The binder studied here covers a patch of the type IV pilus assembly protein PilP from Rhodobacterales. This surface is mostly β-strand, with small nonpolar side chains, a tryptophan and several polar groups, and it is edged by loops, one of them acidic.

Target sequence, possibly a single domain of the protein: MAESQTPKNVADTATIRAEIDLRRLSLLGVMGTEENPSALLRLPSGETAKVEPGTQVGRQVVAAIDDRGLALADHTGRTTWIQMPETRRGS

Starting nanobody: QVQLVESGGGSVQAGGSLRLSCAASGSTSSIKTMAWFRQAPGKGREGVAVIGSTPLYADAVKGRFTISQDNAKNTLYLQMNSLKPEDTAMYYCAATHHRLTFPNQIYPGLFAYWGQGTQVTVSS

A model of the two together, with the target as the first chain:
Amino acid sequence: MAESQTPKNVADTATIRAEIDLRRLSLLGVMGTEENPSALLRLPSGETAKVEPGTQVGRQVVAAIDDRGLALADHTGRTTWIQMPETRRGS
Amino acid sequence: QVQLVESGGGSVQAGGSLRLSCAASGSTSSIKTMAWFRQAPGKGREGVAVIGSTPLYADAVKGRFTISQDNAKNTLYLQMNSLKPEDTAMYYCAATHHRLTFPNQIYPGLFAYWGQGTQVTVSS
Repeated sequence: MAESQTPKNVADTATIRAEIDLRRLSLLGVMGTEENPSALLRLPSGETAKVEPGTQVGRQVVAAIDDRGLALADHTGRTTWIQMPETRRGS
Repeated sequence: QVQLVESGGGSVQAGGSLRLSCAASGSTSSIKTMAWFRQAPGKGREGVAVIGSTPLYADAVKGRFTISQDNAKNTLYLQMNSLKPEDTAMYYCAATHHRLTFPNQIYPGLFAYWGQGTQVTVSS
């Protein structure tokens, strides 16, 4: 994890309500415990946000976090998984 | 692969009870979370209950429905008491490999395996 990307200027549980392009989100890391997981996202703006299950991200909500990734769900229940990048690209 | 088979559906009068069962087979050791969903005509599939580390229930069924699971035997149950006509729906068992920490809602897109469903009909 390069700069650890702990967000200095974003609250660690802030609700992110602006509509955002989910294809431009990236998952920087997963942290916390299995019972209280959290994740670090890079938003399309370039900002880093700390999120947990229940946090709103655009019009989506964080529906799950595990050691491999984070799921976002919309109001219809459709989910999009965002995976941790592999440490070896292209492998 | 995981296969899920529901049973126990049927018709009852309002106020009655039913117990649904879901038998899981196949590669079941990889299942981390199981749940019950339901779908009424003209509506989307909605979460009813999830067994996980702490059971979670939809508000509409709290106090009336109880989710349970035999110890490592891969059978999930839903005890449904004080049934109402609004509970009429096709009930589905679902399973996922993900360990989930749920907010207030149970999202169907998190579940990879689904049964065929069992119909529950509650008449006035």

All structures and binding outcomes here are computed predictions, with nothing measured. Residues are numbered sequentially along each chain, without an antibody numbering scheme. Every substitution is made in the binder, in its CDR3 loop unless noted, and is compared with the baseline, the best design so far. The starting nanobody has no reliable pose on the target, so its contacts are unknown.

## Design 1: positions 107 and 110

Tyr107 goes to Leu and Leu110 to Phe. The prediction is weaker binding than the baseline. The pose remains uncertain, so contacts cannot explain why.

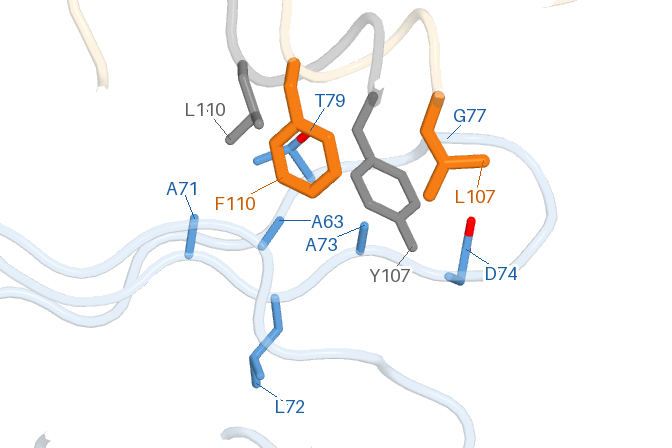
Tyr107 to Leu and Leu110 to Phe near target Ala63, Ala71, Ala73 and Thr79, with old side chains gray, new ones orange and target residues blue. Each close-up shows one of several predicted models, with close polar atoms joined by dashes; a bond that most other predictions lack is treated as absent in the text.

## Design 2: positions 101 and 110

Thr101 and Leu110 both go to Ile. The computed effect on binding is unfavorable. Again no dependable pose emerges, and neither substitution can be singled out.

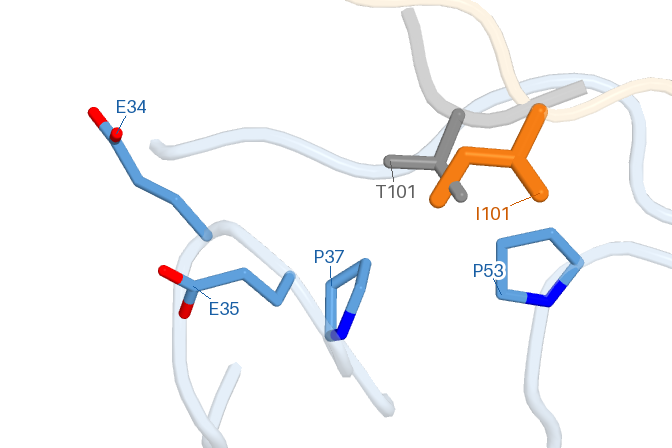
Thr101 to Ile near target Glu34, Glu35, Pro37 and Pro53.

## Design 3: position 107

Tyr107 goes to Asn. This variant is expected to bind more weakly than the baseline. A large aromatic ring gives way to a small amide, but there is no settled pose to show what is lost.

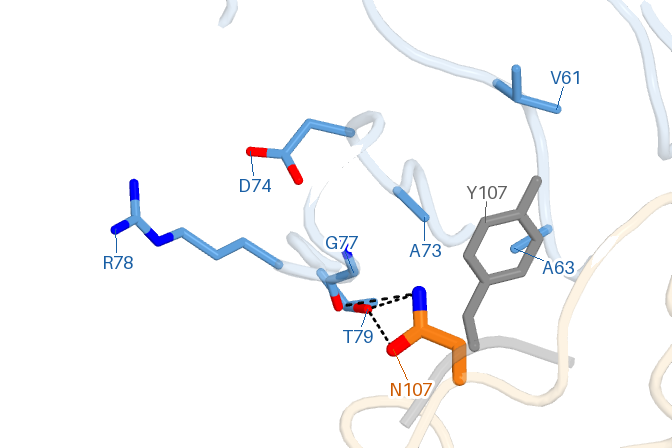
Tyr107 to Asn near target Ala63, Ala73 and Gly77.

## Design 4: positions 103 and 109

Pro103 goes to Gly and Gly109 to Asp. With these built in, the target is predicted to find a far tighter partner, and this becomes the baseline.

A well-defined pose now appears. Asp109 packs against target Thr79 and hydrogen-bonds to it, including to its backbone, while Gly103 only grazes target Pro53, Gly54 and Ala63. Aspartate plausibly supplies a polar anchor, and glycine may let the loop bend as proline cannot. Their shares of the gain cannot be separated.

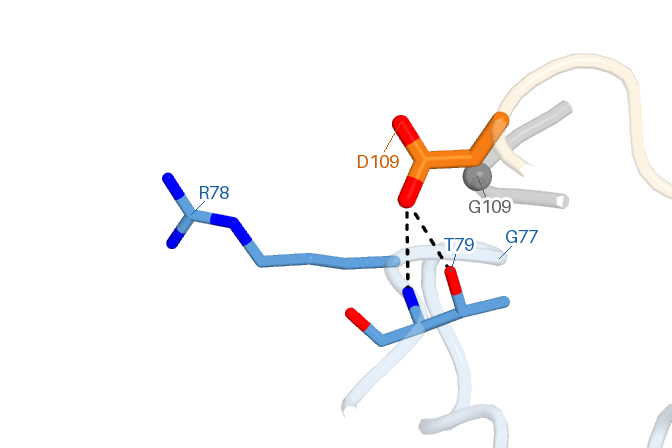
Gly109 to Asp beside target Gly77, Arg78 and Thr79.

## Design 5: position 105

Gln105, which just brushes target Ala63, goes to Lys. Predicted binding improves, and Lys105 is carried forward. The lysine makes the same faint contact, so the contacts do not explain the gain.

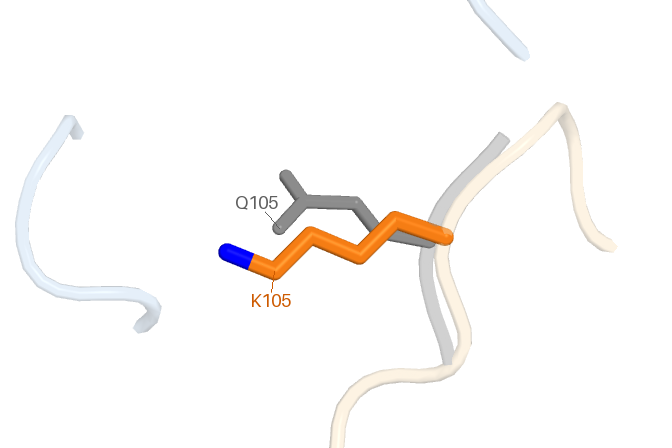
Gln105 to Lys, with no target residue close enough to draw.

## Design 6: positions 99 and 100

Arg99 goes to Asn and Leu100 to Arg. Arg99 packs against target Glu34 and forms a salt bridge with it, and Leu100 lies against target Ala64, Asp66 and Trp81. The modelled effect is unfavorable.

Asn99 offers Glu34 only a hydrogen bond, and Arg100 keeps Ala64 and Trp81 but loses Asp66. The cost could come from the broken ion pair, from a charge on a largely nonpolar patch, or from both.

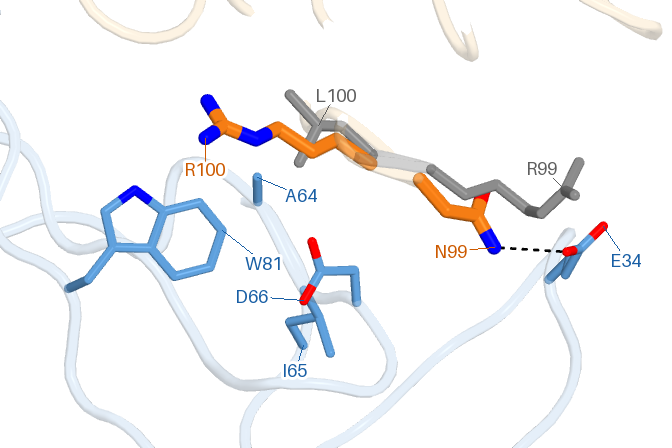
Arg99 to Asn and Leu100 to Arg near target Glu34, Ala64, Asp66 and Trp81.

## Design 7: positions 101 and 109

Thr101 goes to Met, and Asp109, bonded to target Thr79, goes to Tyr. Thr101 hydrogen-bonds to the backbone of target Glu34, touches target Pro37 and pairs backbone to backbone with target Ile65. The variant is expected to bind far more weakly.

Met101 keeps the backbone pairing and packs against target Glu34, Pro37, Ile65 and Asp66, while Tyr109 rests on target Gly77, Arg78 and Thr79. The other hydrogen bonds at both positions vanish, and the added packing apparently cannot replace them.

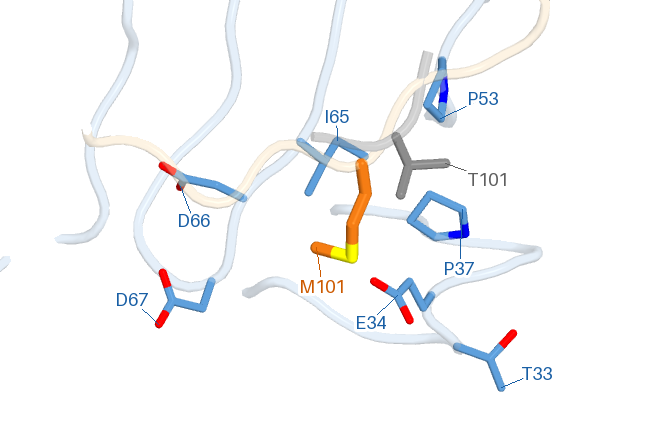
Thr101 to Met among target Glu34, Pro37, Ile65 and Asp66.

## Design 8: positions 107 and 109

Tyr107, which covers target Ala63, Ala73 and Gly77, goes to Met, and Asp109 goes to Tyr, replacing the partner of target Thr79. The target should find this a far looser partner, according to the prediction. The pose becomes unreliable, perhaps because two neighboring anchors go at once.

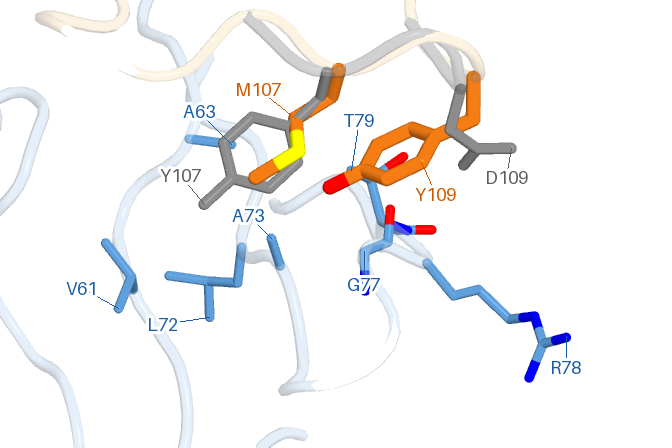
Tyr107 to Met and Asp109 to Tyr, laid onto the earlier pose, near target Ala63, Ala73, Gly77 and Thr79.

## Design 9: positions 99 and 110

Arg99, paired with target Glu34, goes to Tyr. Leu110, which packs against target Ala71, Thr79 and Trp81, goes to Phe. Predicted binding is greatly weakened, and no trustworthy pose remains. Lost charge and added bulk are both possible causes.

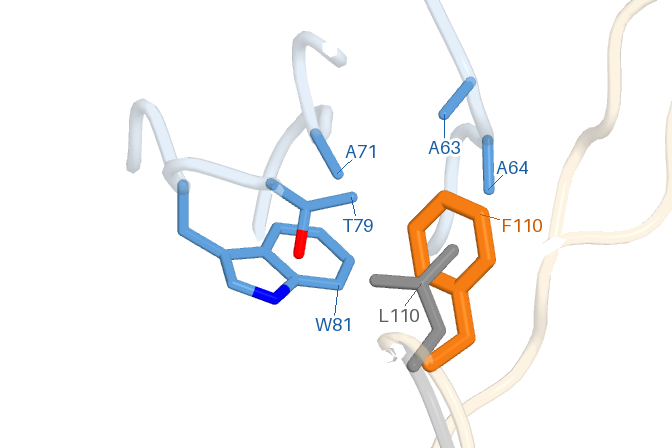
Leu110 to Phe, laid onto the earlier pose, near target Ala71, Thr79 and Trp81.

## Design 10: position 103

Gly103, in light contact with target Pro53, Gly54 and Ala63, goes to Ala. The computed effect is unfavorable.

Ala103 packs against Pro53, but binder His98 loses contact with target Arg68, and binder Leu100 with target Asp66. Even a methyl group seems to disturb the loop, which fits the gain seen when proline left this position.

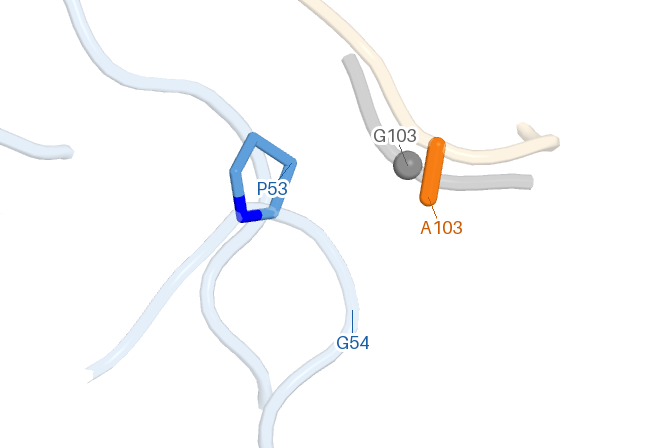
Gly103 to Ala beside target Pro53 and Gly54.

## Design 11: position 107

Tyr107, lying over target Ala63, Ala73 and Gly77, goes to Thr. Far weaker binding is expected, and this substitution alone leaves the pose uncertain. Alanine and glycine make a low, open surface that a broad ring probably covers better than any of the smaller replacements tried.

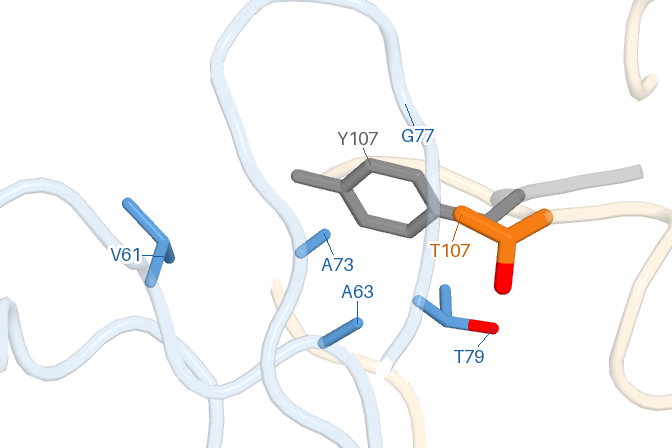
Tyr107 to Thr near target Ala63, Ala73 and Gly77.

## Design 12: positions 101 and 107

Thr101, bonded to target Glu34 and Ile65, goes to Tyr, and Tyr107, on the target's alanine and glycine patch, goes to Pro. The target is predicted to find this a much looser partner. No credible pose survives. Losing the ring at 107 could suffice, so little is learned about position 101.

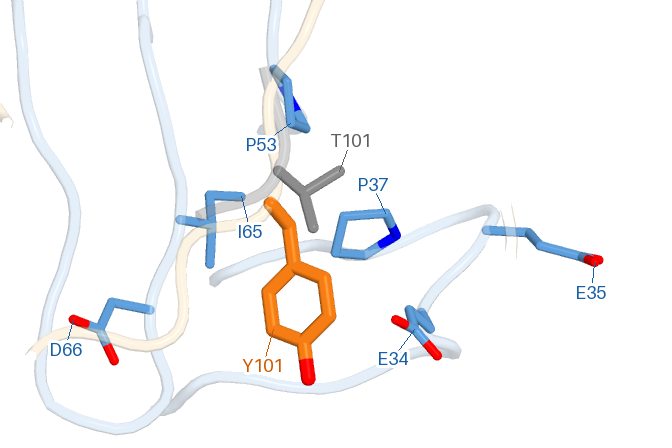
Thr101 to Tyr near target Glu34, Pro37, Pro53 and Ile65.

## Design 13: positions 53 and 55

In CDR2, Ser53 goes to Ala and Pro55 to Thr. The serine skims target Glu35, and the proline has no lasting target contact. Predicted binding improves, and both substitutions join the baseline.

Ala53 packs against target Glu34, and binder Thr54 now meets target Glu35, although Thr55 makes no steady contact. Binder His98 trades target Arg68 for Trp81, and binder Arg99 keeps its salt bridge while losing its packing on Glu34. CDR2 may sit better against the acidic loop, but neither substitution is tested alone.

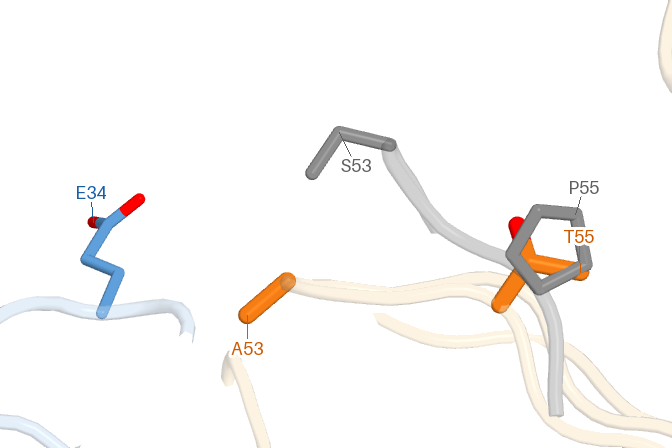
Ser53 to Ala and Pro55 to Thr near target Glu34, with the old binder laid onto the new pose.

## Design 14: positions 99 and 101

Arg99, salt-bridged to target Glu34, goes to Tyr, and Thr101 goes to Ile. The threonine bonds to the backbones of target Glu34 and Ile65 and touches target Pro37 and Pro53. The modelled effect is unfavorable.

Tyr99 makes only glancing contacts. Ile101 keeps both prolines and the Ile65 pairing, but has no hydroxyl for Glu34. Binder His98 also loses its hydrogen bond to target Asp66. The missing polar links are the likely cost.

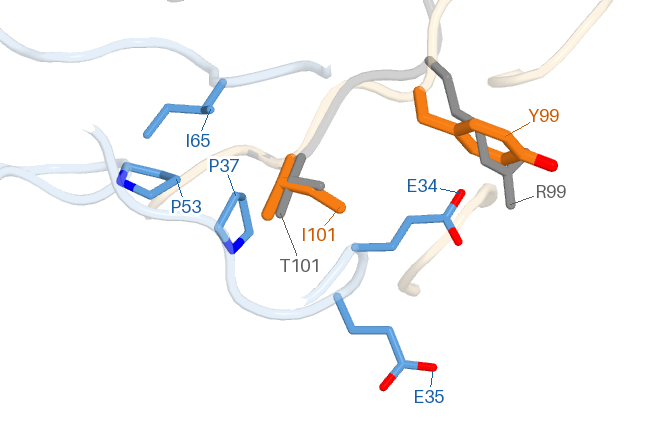
Arg99 to Tyr and Thr101 to Ile near target Glu34, Pro37, Pro53 and Ile65.

## Design 15: position 99

Arg99, the ionic partner of target Glu34, goes to Phe. The variant is expected to bind more weakly than the baseline.

Phe99 packs against Glu34 but cannot answer its charge, and binder His98 loses target Trp81. Together with the Asn and Tyr variants, this suggests that the positive charge matters here.

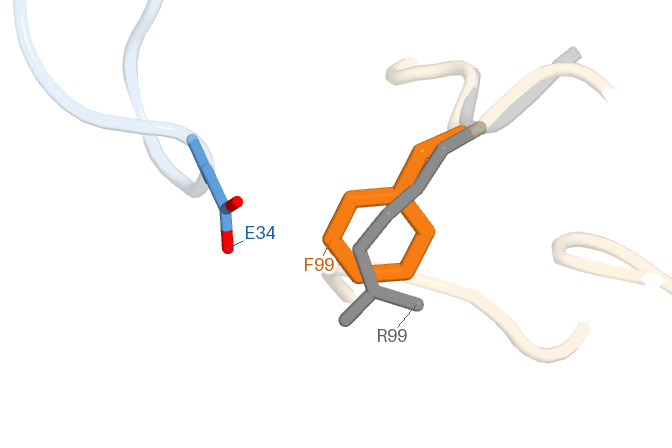
Arg99 to Phe beside target Glu34.

## Design 16: position 110

Leu110, now resting on target Thr79 and Trp81, goes to Phe. The target is predicted to find this a far looser partner.

Phe110 keeps both contacts and adds target Ala63, Ala64 and Ala71, while binder Gly103 gains a backbone hydrogen bond with Ala63. However, binder His98 loses its links to target Asp66 and Trp81. The ring may wedge in at a neighbor's expense, so more contact need not mean a better fit.

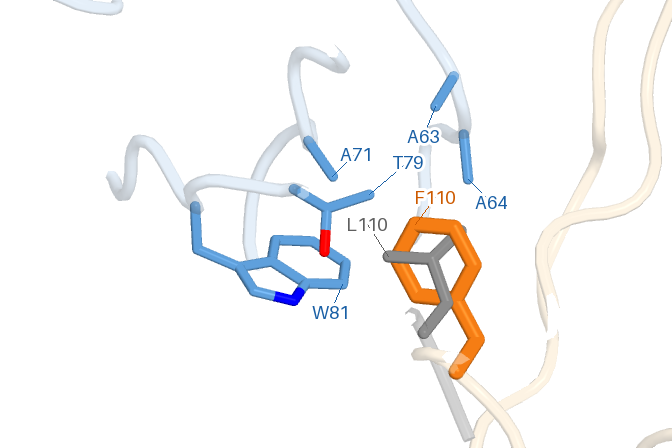
Leu110 to Phe among target Ala63, Ala64, Ala71, Thr79 and Trp81.

## Design 17: position 100

Leu100, against target Ala64, Asp66 and Trp81, goes to Tyr. Predicted binding improves, making this the baseline.

Tyr100 retains Ala64 and Trp81. Binder Gly103 gains the backbone hydrogen bond with target Ala63, and binder Leu110 lets go of Trp81. An aromatic ring may suit the tryptophan better than leucine or arginine does. The new bond is unlikely to be the whole explanation, since it also forms with Phe110.

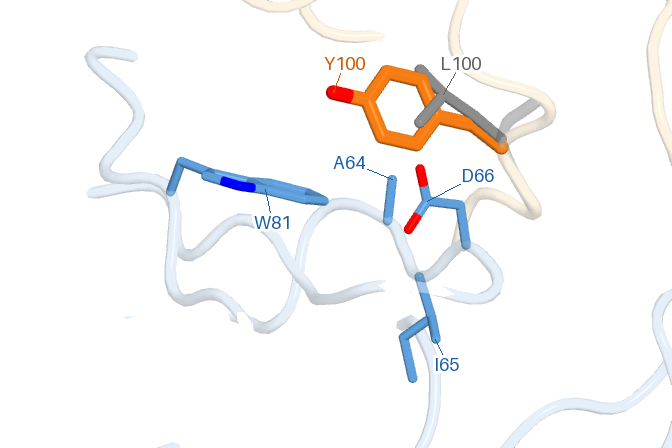
Leu100 to Tyr near target Ala64, Asp66 and Trp81.

## Design 18: position 109

Asp109, hydrogen-bonded to target Thr79, goes to Tyr. The computed effect is strongly unfavorable.

The pose shifts, and Tyr109 packs only against target Gly77. With this substitution isolated, the short carboxylate looks like an anchor that a bulky ring cannot imitate.

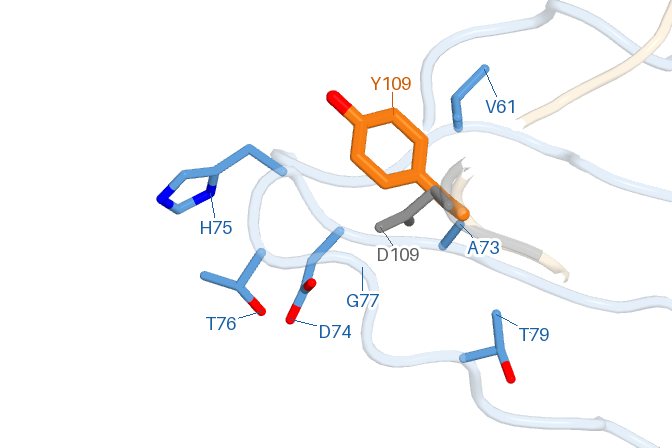
Asp109 to Tyr near target Gly77 and Thr79, with the old binder laid onto the new pose.

## What the target asks for

The best design overall is design 17, which has a confidently modelled interface and is predicted to bind far better than the start. It carries Ser53 to Ala, Pro55 to Thr, Leu100 to Tyr, Pro103 to Gly, Gln105 to Lys and Gly109 to Asp.

Final sequence: QVQLVESGGGSVQAGGSLRLSCAASGSTSSIKTMAWFRQAPGKGREGVAVIGATTLYADAVKGRFTISQDNAKNTLYLQMNSLKPEDTAMYYCAATHHRYTFGNKIYPDLFAYWGQGTQVTVSS

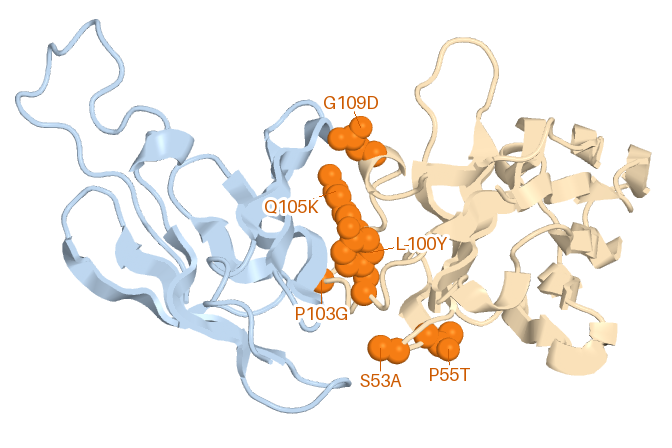
The final complex, with the target pale blue, the binder pale orange and side chains that differ from the start as orange spheres.

The predictions favor an interface carried by CDR3. On the target's strands, they favor Asp109 bonding to target Thr79, the broad ring of Tyr107 over target Ala63, Ala73 and Gly77, and aromatic Tyr100 against target Ala64 and Trp81. The binder's Gly103 and Thr101 pair with the backbones of target Ala63 and Ile65, and its His98 bonds to target Asp66.

At the acidic loop, they favor positively charged Arg99 opposite target Glu34, with binder Ala53 and Thr54 packing alongside. The hydroxyl of Thr101 looks useful, although that position is never changed alone. Lys105 is preferred to glutamine for no visible reason.

The predictions argue against a smaller side chain at 107, a neutral one at 99, even a methyl group at 103, and an aromatic ring in place of Asp109 or Leu110. Above all, they discourage trading hydrogen bonds and salt bridges for extra bulk.